# Antibody swaps against a DUF1330 protein from Rhodobacterales

The antibody Fv covered a mixed surface on its target, a DUF1330 domain-containing protein from Rhodobacterales: a helical stretch bearing both charged and nonpolar side chains, the neighbouring strands, and part of another helix.

Target sequence: MTAYAMVTITVTDPDKLAAYREVAGPAMAKHGVSPLAVSGDAQVIEGNGAAPNVTVILQFENREAALGWINDPEIAEVHKMRQAAGDSRIVLM

Starting Fv: VH: QVQLVQSGAEVKKPGASVKVSCKASGYTFTEYDINWMRQAPGQGLEWMGWIDPLLGETTYADKFQGRVTFTLDTSISTAYMELSRLRSDDTAVYYCARSGYFSPSGFDYWGQGTLVTVSS VL: DVVMTQSPLSLPVTLGQPASISCRSSQSPPFKIRSLLLHWYLQKPGQSPQLLIYLVSNRASGVPDRFSGSGSGTDFTLKISRVEAEDVGVYYCMQALKGIYTFGQGTKLEIK

In silico complex, binder last:
């Protein structure tokens, strides 16, 4: 069953985000991950706190693919680069 | 239906500046970077840099650092490249092209090119 | 700085015959996934460049299967199994490394 994740990144280092973006695509392709939506213009319409700088909806073939992607040791550096770019949060739905 | 349409050809004198526009349609403008390239007559392609439409951040190739500026007007889905202190060896066709923000691809759609001629 | 070296720079070919273009990067990427950031473009006479192959070996939309890409590390190859008249133009490789995109010098393919 198709799975989804909500991604938020509050960017603190734009150069590191750019470095991550360079390799994010191949890492996603390895596991069949697709970005359904990307926004830098998120607005809080309910709740407290500021909107993150970057919001993404990811699509996965299934939950196992999502866990395979996040836990793959061959692309662990890609995930570390994302985390170094700012406060990164991913919620698997 | 994705299109990148650039402004028309320009003739400039040495020392002047040029500003080339690149208007995007057929996709969500902020989901793709805009890259700028140039190609001198009879020569190969040269990457000039890119602009991040989400954060407004820019990366310029070292050769152009200090002479080139990339800007956006997201309200009209348009990117701009301005090159200052023009020299005769800046005569080239200038291209814009998009690349996916997180998508694994090269430059999948290109503008038609803008000839900039620098002569006295 | 990265230098991308293409070979040959001029490629005359007989219609229906195979063609091969090589591309070599001056820098080795530290990990396998970073070596995948290699793309190929075709610029037909009088046209803008068009994406042909992305991520070493994936054909862009509408690209015939007679085109294939391969390679790893610093060495990459574009192959055309059977050259057709519409394949005439200049072929460029491009690598993304350390936030910088670098094109090769180009290979002009002509029908002889």
């Amino acid at each position: 069953m198709t799975a989804y994740a909500m991604v938020t990144i509050t960017v603190t280092d734009p150069d590191k985000l750019a470095a991550y973006r360079e390799v994010a695509g191949p890492a996603m392709a390895k596991h069949g991950v697709s970005p359904l939506a990307v926004s830098g213009d998120a607005q809080v319409i309910e709740g407290n706190g500021a909107a993150p700088n970057v919001t993404v909806i990811l699509q996965f073939e299934n939950r196992e693919a999502a866990l395979g992607w996040i836990n793959d040791p061959e692309i662990a550096e890609v995930h570390k680069m994302r985390q170094a770019a700012g406060d990164s949060r991913i919620v698997l739905m | 239906q994705v299109q990148l349409v650039q402004s028309g050809a320009e003739v400039k004198k040495p020392g002047a500046s040029v500003k080339v526009s690149c208007k995007a349609s057929g996709y969500t403008f902020t989901e793709y970077d805009i890259n700028w390239m140039r190609q001198a007559p009879g020569q190969g392609l040269e990457w000039m840099g890119w602009i991040d439409p989400l954060l407004g951040e820019t990366t310029y190739a070292d050769k152009f650092q200090g002479r080139v500026t990339f800007t956006l007007d997201t309200s009209i889905s348009t990117a701009y490249m301005e090159l200052s202190r023009l020299r005769s060896d800046d005569t080239a066709v200038y291209y814009c092209a998009r690349s996916g923000y997180f998508s694994p691809s090269g430059f999948d759609y290109w503008g038609q090119g803008t000839l900039v001629t620098v002569s006295s | 700085d990265v230098v991308m070296t293409q070979s040959p720079l001029s490629l005359p070919v007989t219609l229906g015959q195979p063609a091969s273009i090589s591309c070599r990067s001056s820098q080795s990427p530290p990990f396998k996934i970073r070596s995948l950031l290699l793309h190929w473009y075709l610029q037909k006479p009088g046209q803008s460049p068009q994406l042909l192959i992305y991520l070493v070996s994936n054909r862009a939309s509408g690209v015939p299967d007679r085109f294939s890409g391969s390679g790893s590390g610093t060495d990459f190859t574009l192959k055309i199994s059977r050259v057709e008249a519409e394949d005439v133009g200049v072929y460029y490789c491009m690598q993304a490394l350390k936030g910088i995109y670098t094109f090769g010098q180009g290979t002009k393919l002509e029908i002889k």

All structures and effects described here were predicted by a model and, though plausible, were never verified by experiment. Binder residues are marked HC (heavy chain) or LC (light chain), with sequential numbering along each chain. Each candidate was built on the best design so far, called the current lead, and its swaps were kept only where stated.

## 1. HC S103R + P104N

HC Ser103 grazed target Gly25 and Pro35, while HC Pro104 rested on Gly25 and Pro26. Computed binding held steady. The asparagine kept only Gly25, and the arginine sat near the like-charged target Arg21. A new backbone hydrogen bond between HC Phe102 and target Gly25 may have offset these costs.

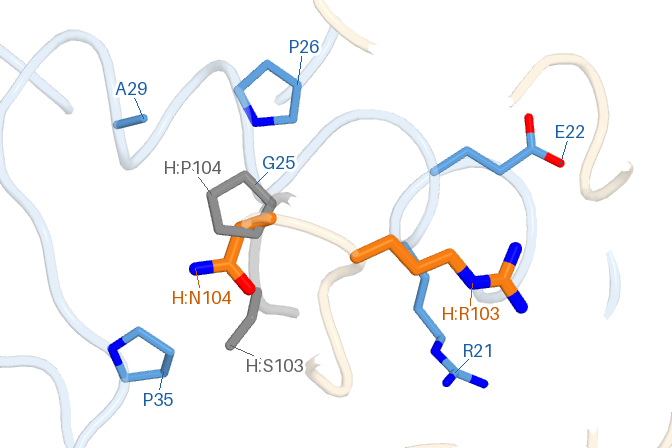
HC S103R + P104N near target Arg21, Gly25 and Pro26, with old side chains gray, new ones orange and target residues blue. Throughout, dashed lines are the polar contacts of just the one model drawn; some don't hold up in repeat predictions, and the text doesn't count them.

## 2. HC G56K

HC Gly56 had no lasting contact with the target. The swap left predicted binding about the same. The lysine found no partner either, although HC Leu55 picked up target Leu17.

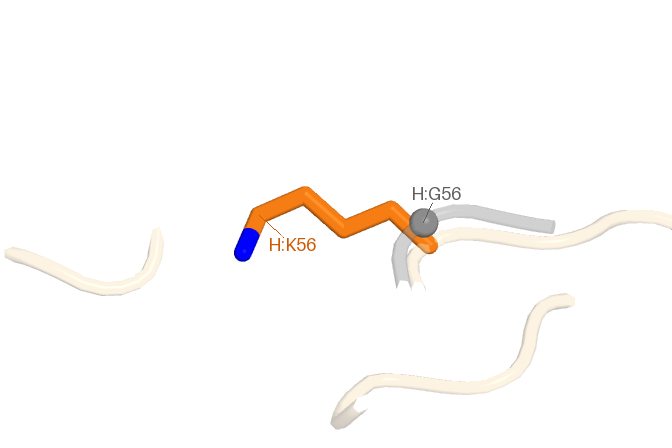
HC G56K, with no target residue close enough to draw.

## 3. HC F102M

HC Phe102 nestled among target Tyr20, Arg21, Met28, Val38 and Val56. With methionine, computed binding went down. No reliable pose emerged, but a flexible chain probably filled this largely nonpolar pocket less well than a ring.

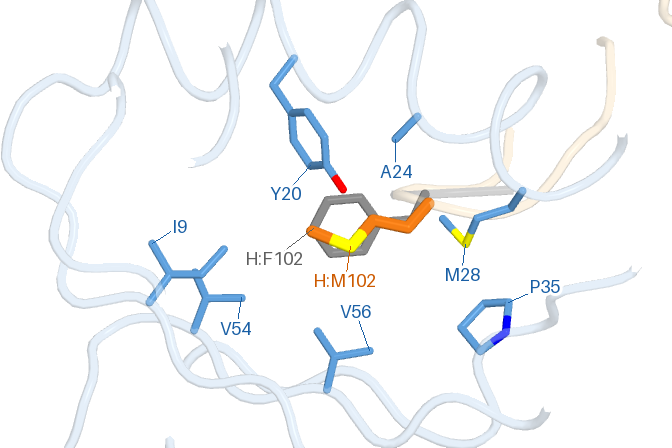
HC F102M among target Tyr20, Met28 and Val56.

## 4. LC I33L

LC Ile33 touched target Pro26, Ala27 and Val78. The candidate was expected to bind about as well as the current lead. Leucine met target Ala27 and Ile75, apparently trading one nonpolar patch for a comparable one.

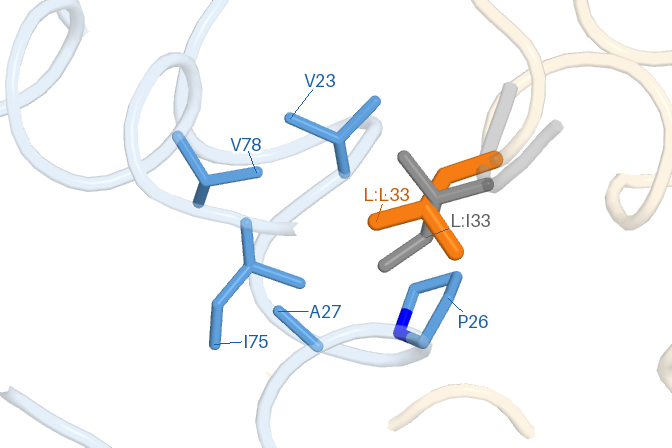
LC I33L near target Pro26, Ala27, Ile75 and Val78.

## 5. HC F102V + LC R34M

HC Phe102 occupied its pocket, and LC Arg34 lay against target Val23. This pair was expected to give a weaker binder, and its pose was uncertain. Losing the ring was a plausible cause, as with methionine, but the LC swap could have contributed.

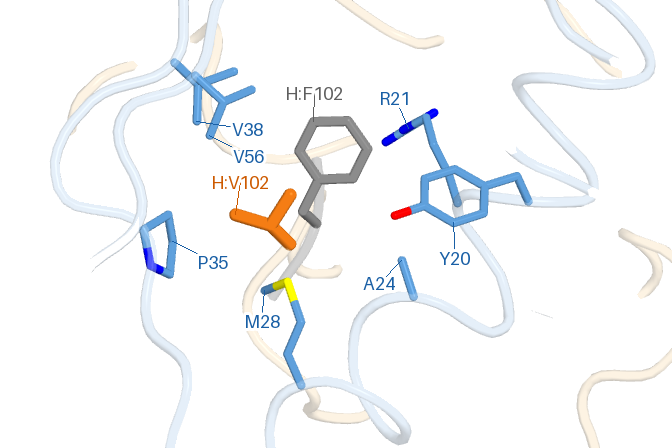
HC F102V among target Tyr20, Met28, Val38 and Val56.

## 6. HC L54I

HC Leu54 leaned on target Ser39 and Gly40. Computed binding went up, making this the current lead. Isoleucine kept only Gly40, but hydrogen bonds appeared from HC Thr30 to the target's Val38 backbone and from the LC Lys98 backbone to target Glu22. The different branching may have let the Fv settle more favorably.

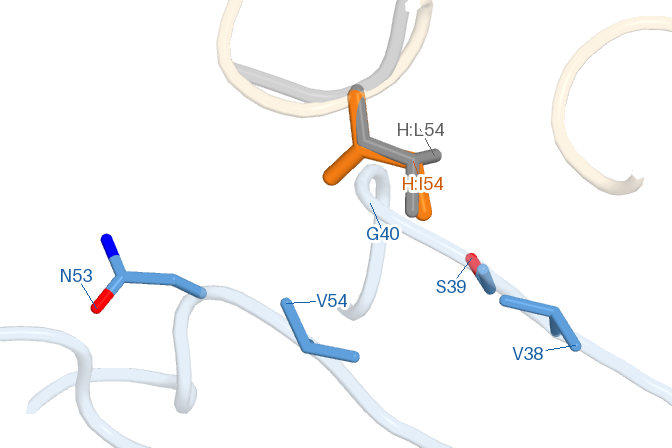
HC L54I beside target Val38, Ser39 and Gly40.

## 7. HC D52Y

HC Asp52 formed a salt bridge with target Arg21. Computed binding went down sharply. Tyrosine only brushed target Arg21, Ser39 and Gly40, and hydrogen bonds to the Val38 backbone vanished. HC Glu57 paired with Arg21 instead, apparently a poor substitute for the short, well-placed aspartate.

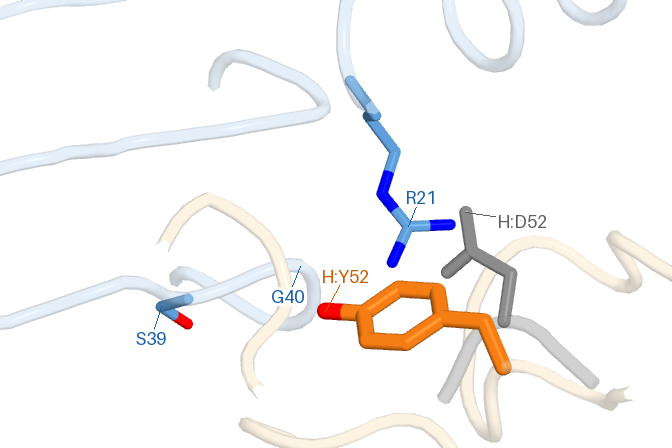
HC D52Y near target Arg21, Ser39 and Gly40.

## 8. HC Y101R + LC F31N

HC Tyr101 lay against target Arg21 and Val38, with a backbone hydrogen bond to Arg21, while LC Phe31 touched target Glu77. The result was expected to be a much weaker binder. Without a dependable pose, repulsion between the arginines was only a guess, and this pair could not separate the swaps.

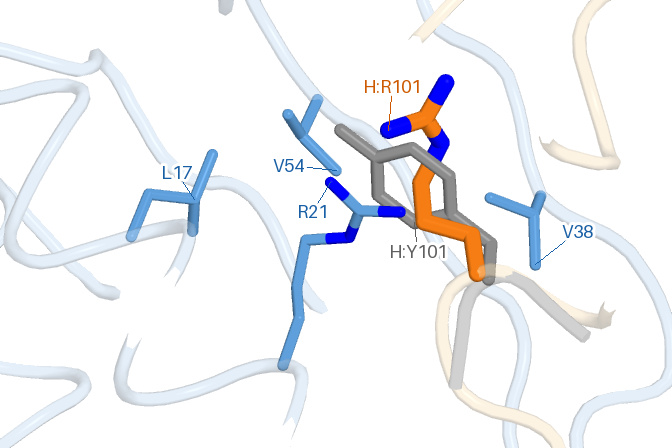
HC Y101R near target Leu17, Arg21 and Val38.

## 9. HC I54Y

HC Ile54 sat against target Gly40. Tyrosine sent computed binding far down, and the complex could not be placed reliably. A site that accepted leucine and isoleucine probably lacked room for the ring.

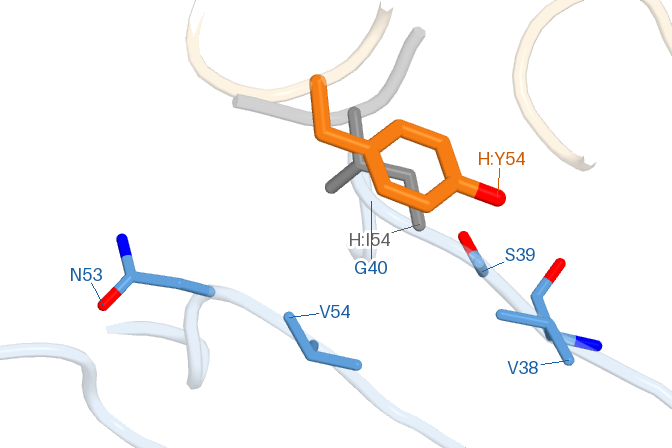
HC I54Y beside target Ser39, Gly40 and Asn53.

## 10. LC F31Y

LC Phe31 rested on target Glu77. Predicted binding hardly moved. Tyrosine kept that contact, and its hydroxyl seemed to add nothing.

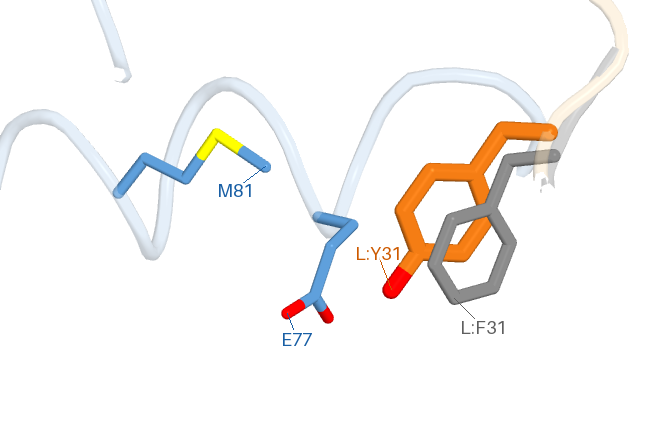
LC F31Y near target Glu77 and Met81.

## 11. HC I54L + LC K98F

HC Ile54 touched target Gly40, and the LC Lys98 backbone hydrogen-bonded to target Glu22. Together the swaps brought computed binding down. Phenylalanine preserved the backbone bond and leucine regained target Ser39, but HC Thr30 lost its bond to target Val38. Undoing candidate 6 could account for the drop, leaving the LC swap's effect unclear.

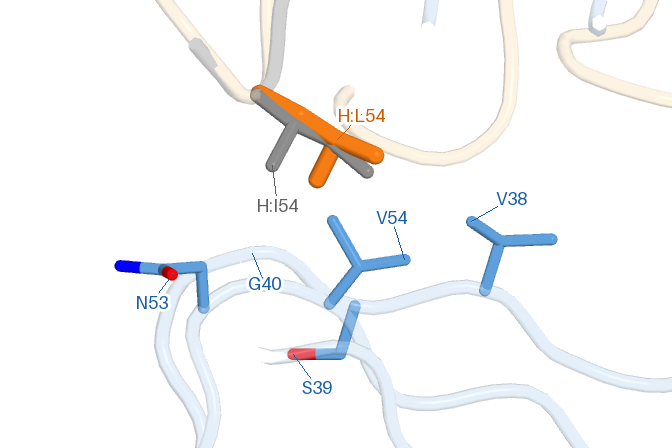
HC I54L beside target Val38, Ser39 and Gly40.

## 12. HC Y101R

HC Tyr101, which contacted target Arg21 and Val38, was now swapped alone. Computed binding went down steeply, with no trustworthy pose. This swap was therefore enough to explain candidate 8, probably because it removed aromatic packing and put a positive charge beside Arg21.

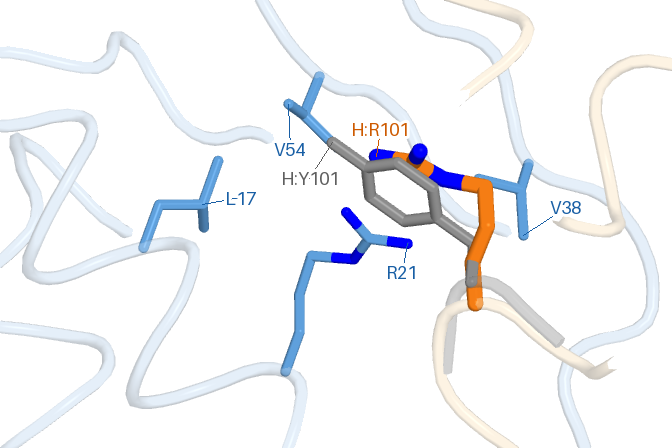
HC Y101R among target Leu17, Arg21, Val38 and Val54.

## 13. HC E57R + LC Y101R

HC Glu57 touched target Pro14, while LC Tyr101 had no stable target partner. The candidate was expected to be a stronger binder and became the current lead. HC Arg57 stretched along target Pro14, Asp15 and Ala18, forming a salt bridge with Asp15, and LC Arg101 paired with target Glu22. Matching these acids likely helped, though neither swap could be credited alone.

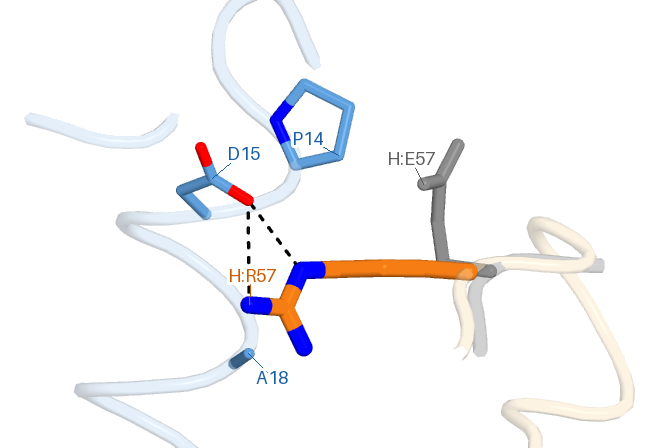
HC E57R near target Pro14, Asp15 and Ala18.

## 14. HC L55D + LC F31L

HC Leu55 contacted target Val11 and Pro14, and LC Phe31 met target Glu77. Computed binding stayed level. Aspartate only skimmed Pro14, and leucine made glancing contact with target Glu77 and Met81. Either the old contacts mattered little, or extra packing by HC Phe102 and Pro104 compensated.

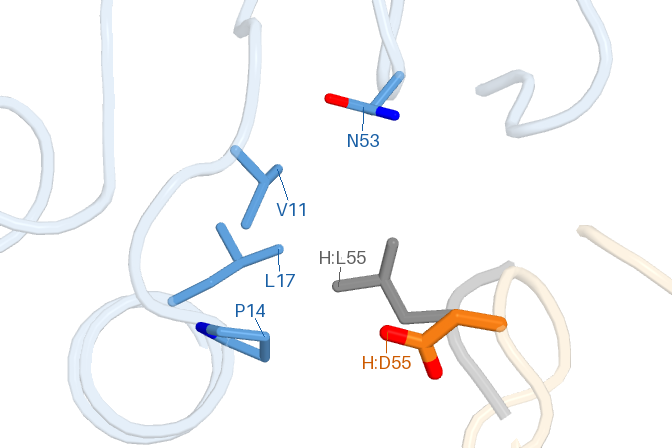
HC L55D near target Val11 and Pro14.

## 15. HC Y101W

HC Tyr101 still lay against target Arg21 and Val38. Tryptophan made no clear difference to predicted binding. It kept those contacts and the backbone hydrogen bond, and also reached target Leu17 and Val54. Losses elsewhere, including the HC Thr30 hydrogen bond, may have cancelled the gain.

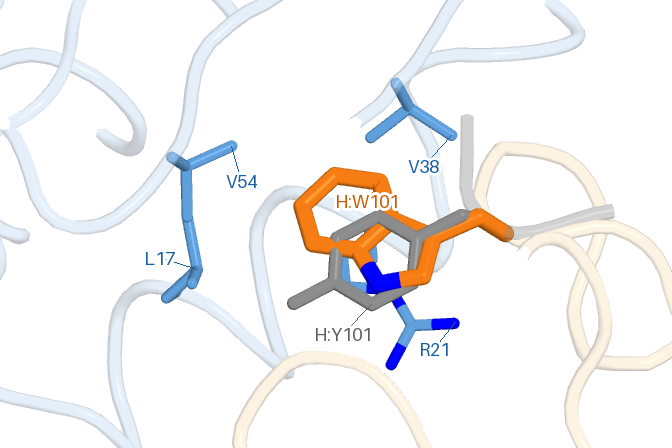
HC Y101W among target Leu17, Arg21, Val38 and Val54.

## 16. HC R57K + LC F31L

HC Arg57 paired with target Asp15 and touched Pro14 and Ala18, while LC Phe31 rested on target Glu77. A binder of similar strength was expected. Both replacements preserved these contacts, suggesting that either positive side chain could serve Asp15.

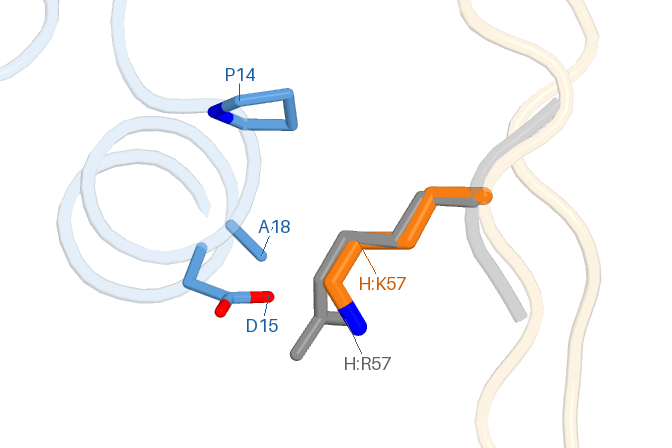
HC R57K near target Pro14, Asp15 and Ala18.

## 17. HC G56K + LC F31N

HC Gly56 lacked a steady partner, and LC Phe31 leaned on target Glu77. Computed binding went up, and both swaps entered the current lead. The asparagine hydrogen-bonded to Glu77, and LC Arg34 gained a salt bridge to the same acid. The lysine remained unengaged and had been neutral in candidate 2, so the polar contacts were the likelier cause, though the asparagine was never tested alone.

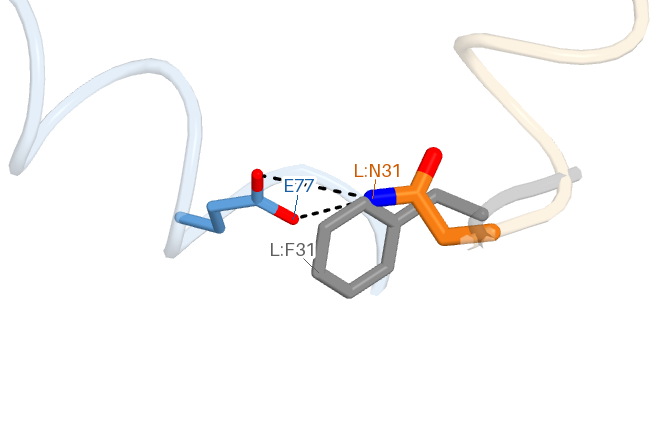
LC F31N beside target Glu77.

## 18. HC Y101W

HC Tyr101, on target Arg21 and Val38, was swapped in the updated current lead. This time the candidate was expected to be a stronger binder, and it was kept. Tryptophan retained those contacts and added target Leu17. HC Lys56 now formed a salt bridge with target Asp41, and HC Phe102 made a backbone hydrogen bond with target Gly25. The contrast with candidate 15 suggested that the larger ring's benefit depended on the intervening swaps, perhaps through the lysine.

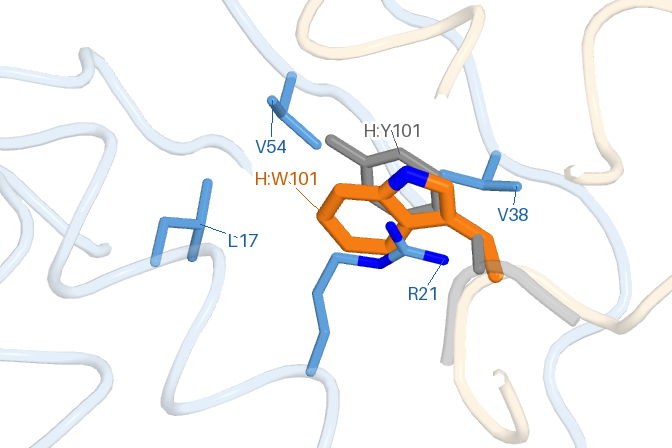
HC Y101W near target Leu17, Arg21 and Val38.

## What this target wanted

Candidate 18 was the best overall and was expected to be a far stronger binder than the starting Fv. It carried HC L54I + G56K + E57R + Y101W and LC F31N + Y101R.

Final Fv: VH: QVQLVQSGAEVKKPGASVKVSCKASGYTFTEYDINWMRQAPGQGLEWMGWIDPILKRTTYADKFQGRVTFTLDTSISTAYMELSRLRSDDTAVYYCARSGWFSPSGFDYWGQGTLVTVSS VL: DVVMTQSPLSLPVTLGQPASISCRSSQSPPNKIRSLLLHWYLQKPGQSPQLLIYLVSNRASGVPDRFSGSGSGTDFTLKISRVEAEDVGVYYCMQALKGIRTFGQGTKLEIK

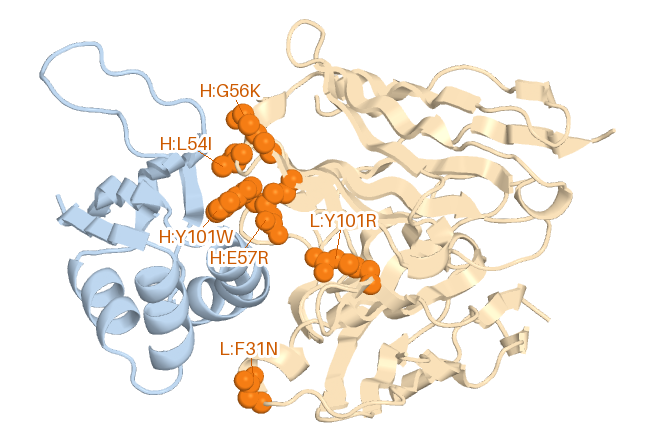
The final complex, with the target pale blue, the binder pale orange and the changed side chains as orange spheres.

The predictions favored an aromatic centre, with HC Phe102 in the pocket lined by target Tyr20, Met28, Val38 and Val56. Beside it, HC position 101 suited tyrosine or, better in the final setting, tryptophan. HC Asp33 and Asp52 held target Arg21, and isoleucine was the best residue tried at HC position 54.

Around that centre, the predictions favored partners for the target's acids: arginine or lysine at HC position 57 for Asp15, HC Lys56 for Asp41, LC Arg101 for Glu22, and LC Asn31 with LC Arg34 for Glu77. They argued against removing the ring at HC position 102, putting tyrosine at HC position 52 or 54, or placing arginine at HC position 101, next to the target's own Arg21.